Researcher: The target is a RimJ/RimL family protein N-acetyltransferase from Bacteroidota, with this sequence: MKILTESDRIYLREILPTDKHAMFELDSDPEVHTFLGNHPVKTIEEAVHQIEFIRDQYVKNGVGRLAIIEKSTNEFVGWAGLKLMTTPVNNRFGHYDLGYRLIKRYWGKGFATEAAYASLSYGFSTLGITEIYAIADCRNEASKKVLEKSGLKCVEQFDYEGVPHHWFEITKDVFQELKRNKS

The starting binder is a nanobody: QVQLVESGGGLVQAGGSLRLACIASGRTSSLQVVAWFRQAPGKEREFVAAILFIVDFPYYGESVKGRFTISRDNAKNTVYLQMNRLKPEDTAVYFCAASAKGFGGSVGPSGYDFWGQGTQVTVSS

The two are predicted to dock like this:
Amino acid sequence: MKILTESDRIYLREILPTDKHAMFELDSDPEVHTFLGNHPVKTIEEAVHQIEFIRDQYVKNGVGRLAIIEKSTNEFVGWAGLKLMTTPVNNRFGHYDLGYRLIKRYWGKGFATEAAYASLSYGFSTLGITEIYAIADCRNEASKKVLEKSGLKCVEQFDYEGVPHHWFEITKDVFQELKRNKS
Amino acid sequence: QVQLVESGGGLVQAGGSLRLACIASGRTSSLQVVAWFRQAPGKEREFVAAILFIVDFPYYGESVKGRFTISRDNAKNTVYLQMNRLKPEDTAVYFCAASAKGFGGSVGPSGYDFWGQGTQVTVSS
Repeated sequence: MKILTESDRIYLREILPTDKHAMFELDSDPEVHTFLGNHPVKTIEEAVHQIEFIRDQYVKNGVGRLAIIEKSTNEFVGWAGLKLMTTPVNNRFGHYDLGYRLIKRYWGKGFATEAAYASLSYGFSTLGITEIYAIADCRNEASKKVLEKSGLKCVEQFDYEGVPHHWFEITKDVFQELKRNKS
Repeated sequence: QVQLVESGGGLVQAGGSLRLACIASGRTSSLQVVAWFRQAPGKEREFVAAILFIVDFPYYGESVKGRFTISRDNAKNTVYLQMNRLKPEDTAVYFCAASAKGFGGSVGPSGYDFWGQGTQVTVSS
């Protein structure tokens, strides 16, 4: 097992084929998909396919969403991390998107913020990425708070697949300044 | 501090092919994306294609997808646009554009810092 990044309570590693039951729990929950187009998976085979798709991105792009593991329990909390966006979002393509998705029982505990911050640190410091972006449905106040607490700034609103979304940005320089000032 | 020069434009009959070249000079090691735009008389500049240097990934506008191919030759600091099955609607001045910004590419012209002078492509019916 290789830990790619971590925080106080969690570590992030590549998603593995053995995560299929946890991924199914995560992605079959309709409440997890409230702001994500409402297409929850219905079978374990769909979760396996999602894992294969993500793992292909590690090979192809050198980056992809990672499993969030709680240190004290070794339980799968959800996934977080960076994705290379190869189709346009807000008229931009080829950028790195920060995302996260947690199993519902882990909501409201600060895990998303820890995972987002750890993902930014990994992207800027280890992968040498210089700018990271994110989007959130304008109605998704919880996601907006996570992104803002992680240091991303909301810079505009745009239409994504017919739904208003916020566009968030952070640069490596801004992140390094925030990291230096954190105490 | 990047200069871009386009070449390869001209007159061609519908159904024909042309190959455009964009030659970059100056501080080219900082470039992250090169794109082609085109502008027909009386119209806005339209995104044609781009190639991202970080992952060597091509991206195409819908009107040219399947007919045009973008590629690069790193040794010559040159990006090519192979244009096949040309239509009269492809008639335009074609501009090469580039950016050193780290956000990837853009379908809008405001995403690019450096521009060439343009090369005319005319497709007769």

How does it sit on the target?

Modeller: All structures and binding changes here are computed predictions, not observations. Numbering runs sequentially along each chain rather than by an antibody scheme.

The nanobody's CDR3 lies against a target strand and the adjoining loop. Its Gly105 and Val107 form backbone-to-backbone hydrogen bonds with target Phe93 and Asn91, respectively, and Ser106 bonds to the Asn91 backbone. Binder Phe47, Ala50, Leu52, Tyr59 and Val107 gather around target Phe93. Farther out, binder Val55 meets target Leu84, binder Phe57 meets target Thr86, and binder Phe103 rests on target Tyr133. This design is our initial reference.

Researcher: What does Gly105→Lys do, at the residue that pairs with the backbone of target Phe93?

Modeller: It is predicted to be severely damaging. No reliable pose emerges, possibly because a long, charged side chain cannot fit where the two backbones meet.

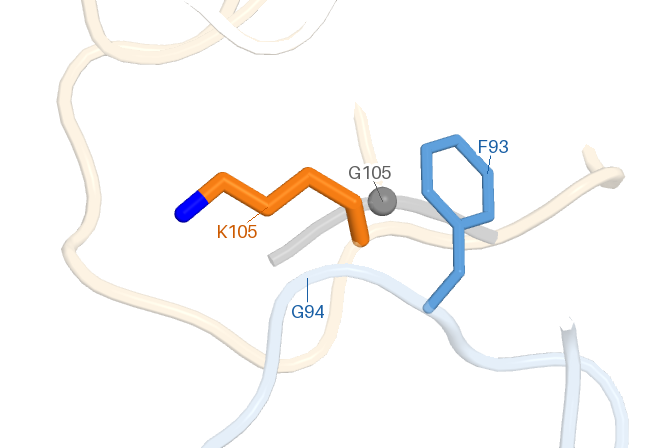
Gly105→Lys beside target Phe93 and Gly94, with the old side chain gray, the new one orange and target residues blue. In every panel, a dashed line is a polar contact in that particular model; some don't hold up in repeat predictions, and the text doesn't count them.

Researcher: And an uncharged residue at that same backbone contact, Gly105→Met?

Modeller: This variant is far less likely to bind, by the model. It also lacks a dependable pose, so charge alone probably does not explain the lysine result.

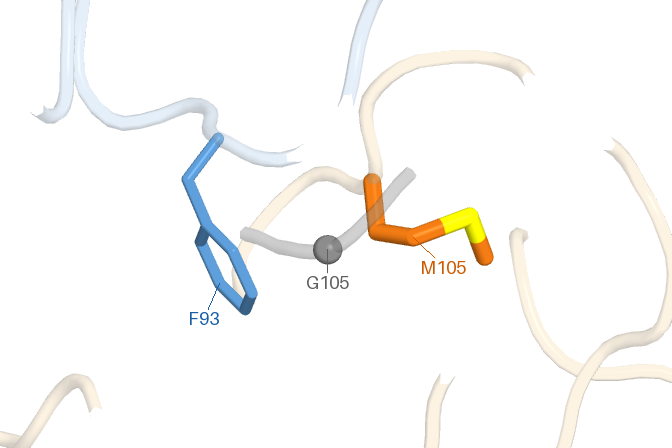
Gly105→Met beside target Phe93.

Researcher: What about Phe103→Ala, removing the ring that rests on target Tyr133?

Modeller: That is predicted to be beneficial, and the variant becomes the reference. The Ala103 backbone hydrogen-bonds to target Arg92, and binder Tyr59 now touches target Thr86 and bonds to its backbone. Binder Leu52 and Val107 lose contact with target Phe93, as does binder Phe57 with Thr86. Removing the ring may let the loop settle into better polar contacts.

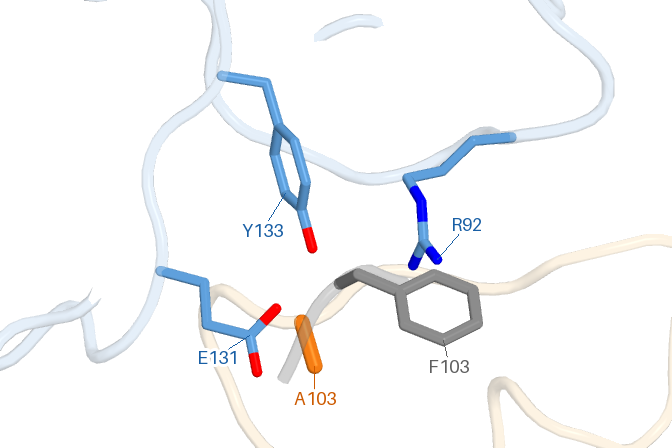
Phe103→Ala with target Arg92, Glu131 and Tyr133.

Researcher: Binder Gly105 still bonds to target Phe93. How does Gly105→Ile fare in this background?

Modeller: It is predicted to be strongly deleterious. The binder cannot be placed with confidence, and I suspect the branched side chain obstructs the backbone pairing or distorts the loop.

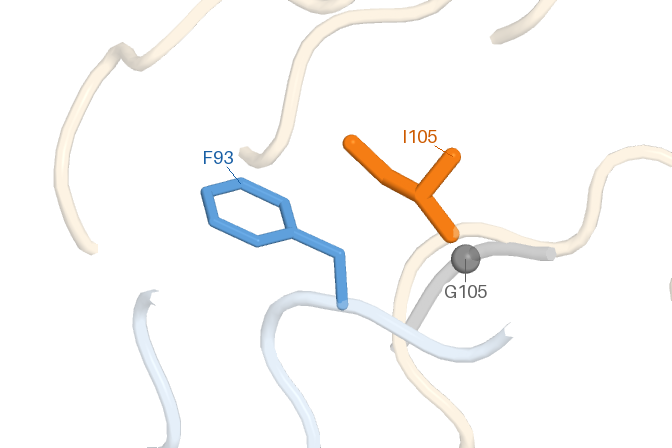
Gly105→Ile beside target Phe93.

Researcher: Binder Tyr59 touches target Thr86, Pro88 and Phe93, and bonds to the Thr86 backbone. What happens with Tyr59→Val?

Modeller: The mutation is predicted to be neutral, so the reference keeps tyrosine. Valine retains only the Phe93 contact, but binder Leu52 and Phe57 return to target Phe93 and Thr86, respectively, which may compensate.

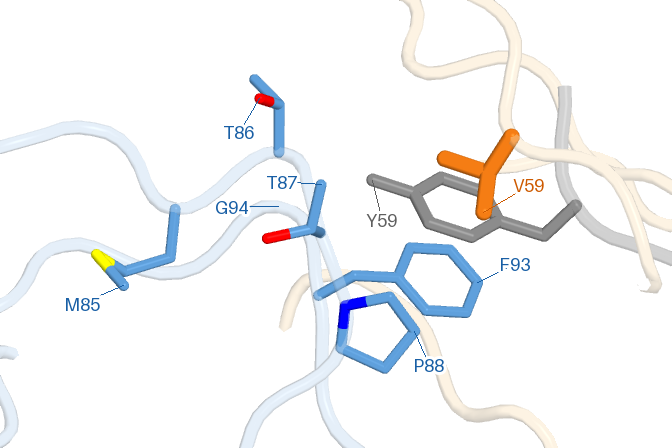
Tyr59→Val with target residues including Thr86, Pro88 and Phe93.

Researcher: Take Leu52→Ala and Tyr112→Trp together. The leucine lies against target Gly94, while the tyrosine only grazes target Phe93.

Modeller: The pair is predicted to be highly damaging, and gives no trustworthy pose. Alanine might leave a cavity, or tryptophan might crowd CDR3, but this variant cannot separate their effects.

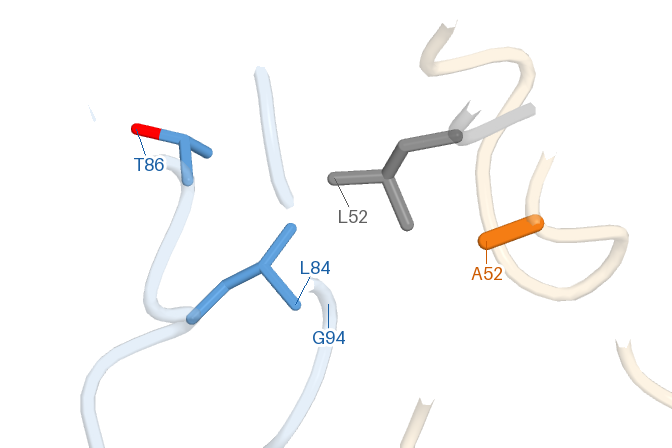
Leu52→Ala with target Leu84, Thr86 and Gly94.

Researcher: What about Tyr112→Ser alone, given that faint contact with target Phe93?

Modeller: By the model, binding is much less likely. Ser112 makes no lasting target contact, and the pose shifts. Binder Phe47, Leu52 and Lys101 gain contacts with target Pro88, Phe93 and Glu131, respectively, but the hydrogen bonds from binder Tyr59, Ala103 and Gly105 disappear. I infer that the tyrosine supports the shape of CDR3, which would let it matter while hardly touching the target.

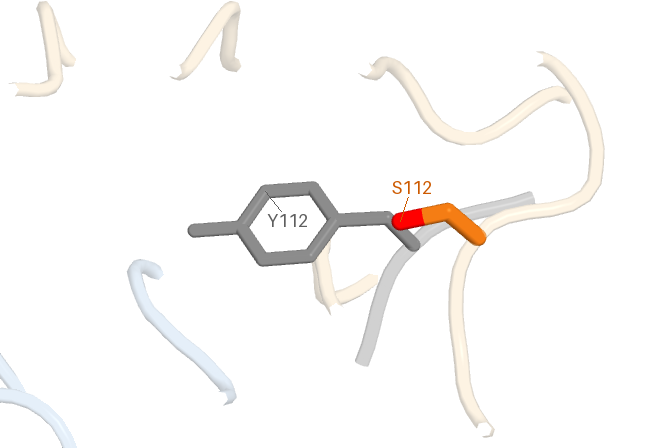
Tyr112→Ser, with the old binder laid onto the new pose and no target residue near enough to draw.

Researcher: Binder Gly104 lightly brushes target Arg92 through His95. What does Gly104→Ser bring?

Modeller: It is predicted to be advantageous and is carried forward. In a shifted pose, serine hydrogen-bonds to target Arg92 and fits against Arg92, Gly94 and His95. Binder Leu52 and Val107 regain target Phe93, and binder Phe57 replaces Tyr59 on target Thr86. The bond from binder Ala103 to Arg92 is lost. A small polar side chain seems to use space that glycine leaves empty.

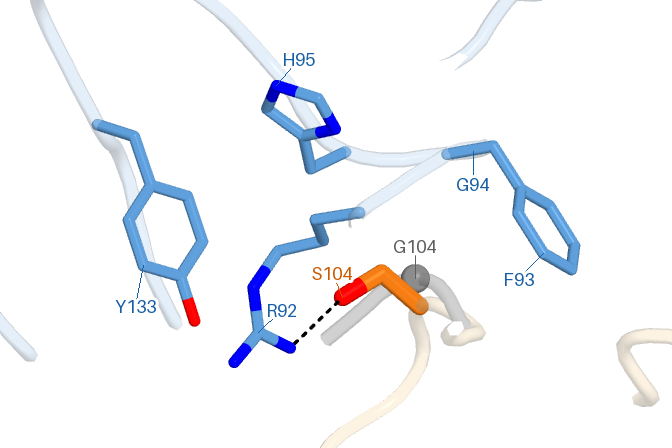
Gly104→Ser with target Arg92 through His95 and Tyr133.

Researcher: And Gly102→Ser, where the glycine just reaches target Glu131?

Modeller: This variant is more likely to bind, by the model, and becomes the reference. Ser102 hydrogen-bonds to both target Arg92 and Glu131. A hydroxyl can donate and accept hydrogen bonds, which plausibly suits these oppositely charged neighbours.

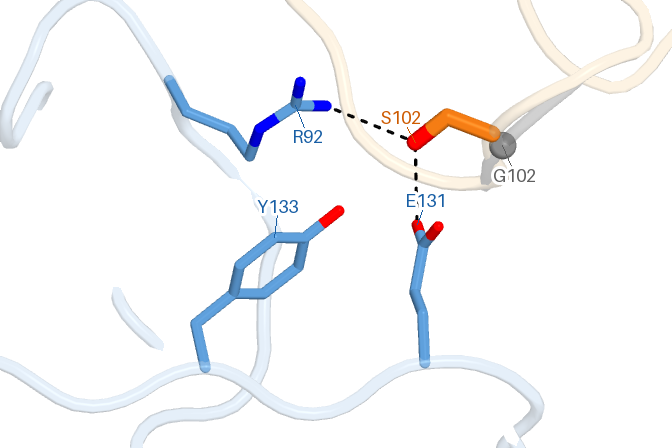
Gly102→Ser with target Arg92, Glu131 and Tyr133.

Researcher: With that serine bonded to Arg92 and Glu131, what does Ser102→Asn change?

Modeller: It is predicted to be tolerated, with no clear gain, so serine stays. Asparagine bonds to target Glu131 and Tyr133 and lies against Glu131, while binder Phe57 picks up target Gly94. Exchanging one polar partner for another looks like an even trade.

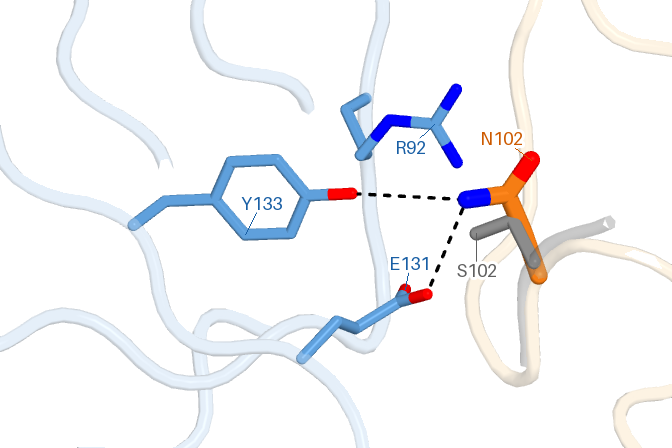
Ser102→Asn with target Arg92, Glu131 and Tyr133.

Researcher: How about Gly105→Ser with Ser106→Asn? The existing residues bond to the backbones of target Phe93 and Asn91, respectively.

Modeller: Together they are predicted to be severely deleterious, leaving no reliable pose. That fits the other substitutions at 105 and hints that even serine is too large there, though the mutation at 106 could contribute.

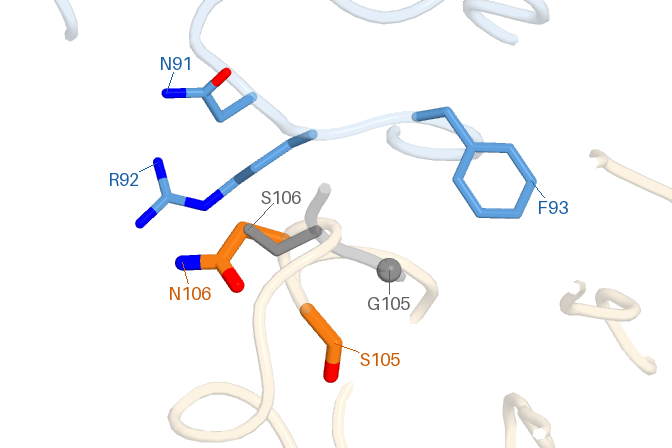
Gly105→Ser and Ser106→Asn with target Asn91, Arg92 and Phe93.

Researcher: Binder Leu52 now touches target Phe93 and Gly94. What comes of Leu52→Met?

Modeller: Binding is about as likely as before, by the model, and leucine remains. Methionine keeps the Phe93 contact while binder Phe57 takes over at Gly94. A hydrophobic residue of similar size apparently serves equally well.

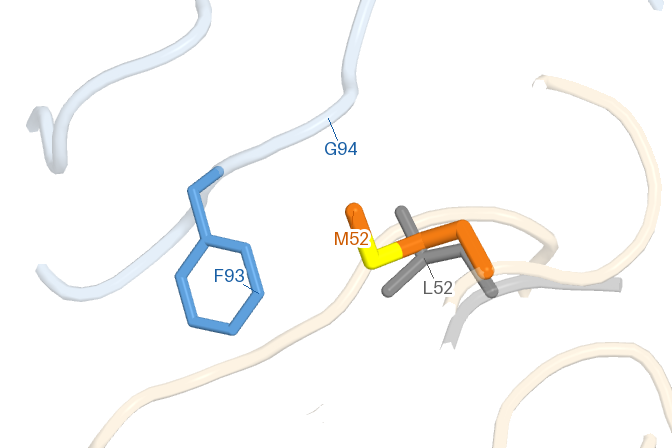
Leu52→Met with target Phe93 and Gly94.

Researcher: What about Ser106→Tyr, replacing the serine that bonds to the backbone of target Asn91?

Modeller: The predicted effect is neutral, and the reference is unchanged. Tyrosine gives up that bond but leans on target Asn91 and Arg92, so the added packing may offset the loss.

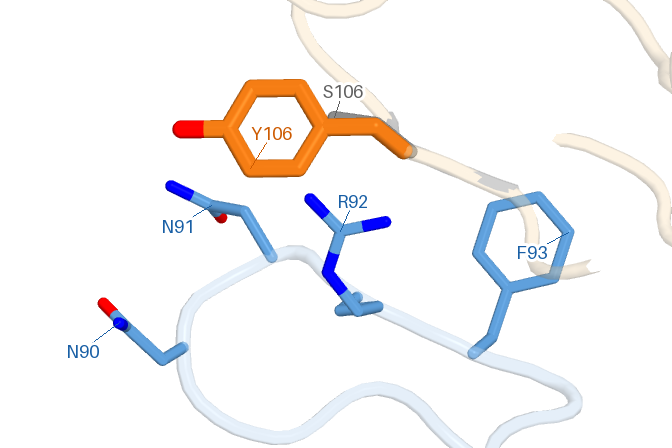
Ser106→Tyr with target Asn90 through Phe93.

Researcher: Back at the tyrosine that skims target Phe93, what does Tyr112→Arg do?

Modeller: It is predicted to be very damaging. Arginine finds no stable partner on the target. Direct contacts do not explain so large an effect, but as with serine here, the loop may be losing support from the tyrosine ring.

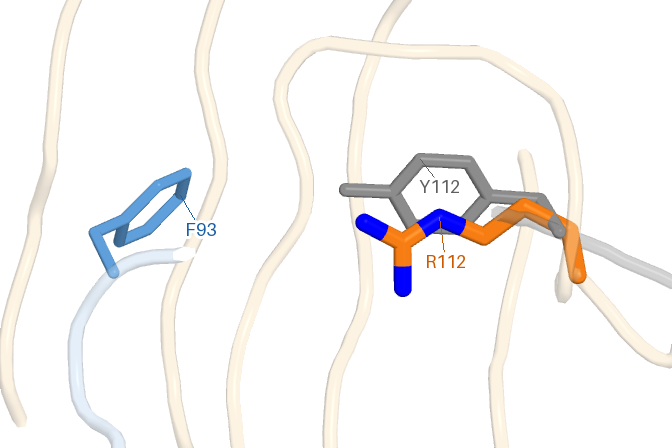
Tyr112→Arg with target Phe93.

Researcher: Binder Phe57 rests on target Thr86. What if Phe57→Tyr adds a hydroxyl?

Modeller: The variant is less likely to bind, by the model, so phenylalanine stays. Tyrosine hydrogen-bonds to target Asn61 and contacts target Leu84 instead of Thr86. The new bond may not repay the cost of moving the ring or stripping water from its hydroxyl.

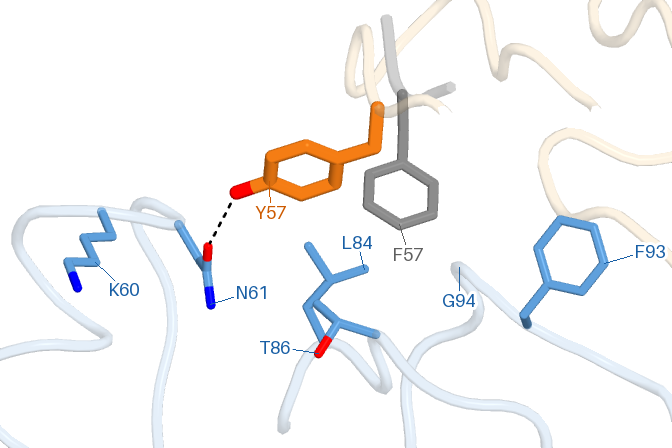
Phe57→Tyr with target residues including Asn61, Leu84 and Thr86.

Researcher: Consider Ala50→Phe with Ala103→Asn. Ala50 touches target Phe93, and in this reference the Ala103 backbone bonds to target Glu131.

Modeller: The combination is predicted to be strongly deleterious, with no convincing pose. A large ring at 50 could take the space that target Phe93 occupies, although neither mutation is tested alone.

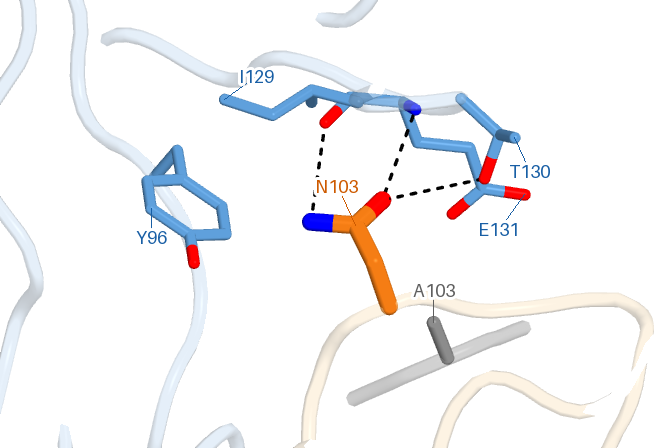
Ala103→Asn with target Tyr96, Ile129, Thr130 and Glu131.

Researcher: And Val55→Ile with Gly108→Leu? The valine now only brushes target Tyr96, and the glycine has no consistent target contact.

Modeller: This pair is predicted to be beneficial, and both mutations enter the reference. Ile55 sits against target Leu84 and Leu108 against target Asn91, while a hydrogen bond between binder Ser104 and target Glu131 is lost. Extra packing at the edges of the site probably helps, but neither mutation can be credited separately.

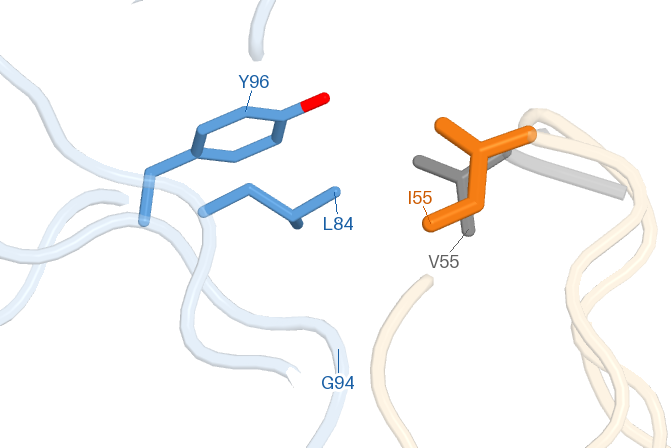
Val55→Ile with target Leu84, Gly94 and Tyr96.

Researcher: Binder Ser106 still bonds to the backbone of target Asn91. How does Ser106→Asp fare?

Modeller: It is predicted to be tolerated without improving on the reference, so serine is retained. Aspartate only grazes target Asn91, Arg92 and Phe93, and binder Ser104 loses its contact with target Gly94. As the tyrosine variant also suggests, the hydrogen bond from 106 appears dispensable.

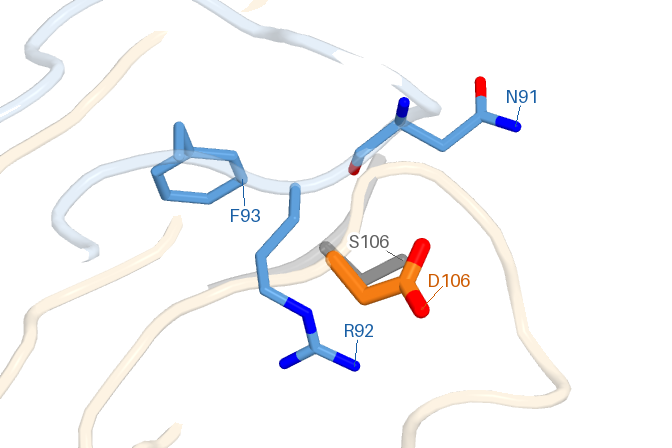
Ser106→Asp with target Asn91, Arg92 and Phe93.

Researcher: Which design comes out best overall?

Modeller: It carries Val55→Ile, Gly102→Ser, Phe103→Ala, Gly104→Ser and Gly108→Leu: QVQLVESGGGLVQAGGSLRLACIASGRTSSLQVVAWFRQAPGKEREFVAAILFIIDFPYYGESVKGRFTISRDNAKNTVYLQMNRLKPEDTAVYFCAASAKSASGSVLPSGYDFWGQGTQVTVSS

By the model, it is far more likely to bind than the starting design, and its interface is predicted with confidence.

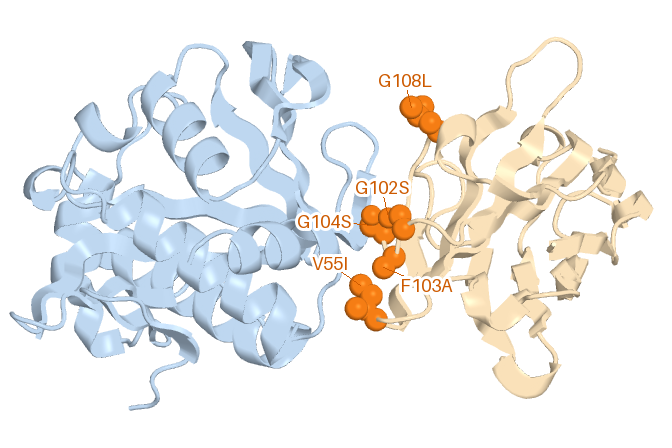
The whole final complex, with the target pale blue, the binder pale orange and side chains that differ from the start as orange spheres.

Researcher: So what does this target want from a binder?

Modeller: The predictions favor backbone pairing with target Asn91 and Phe93 through binder Val107 and Gly105. They also favor a hydrophobic surround for target Phe93, supplied by binder Phe47, Ala50, Leu52, Tyr59 and Val107. Methionine at 52 and valine at 59 are each tolerated.

Near target Arg92 and Glu131, they favor compact binder residues that can form hydrogen bonds: serine or asparagine at 102, serine at 104, and alanine at 103, which bonds through its backbone. At the edges, binder Ile55 and Leu108 are favored as a pair, against target Leu84 and Asn91, and phenylalanine is preferred to tyrosine at 57. Binder position 106 is permissive, accepting serine, tyrosine or aspartate.

The predictions argue against replacing binder Gly105, where a side chain seems not to fit, or Tyr112, which probably supports the loop despite its slight target contact. They also disfavor Leu52→Ala and the Ala50→Phe with Ala103→Asn combination, though that evidence comes only from double mutations.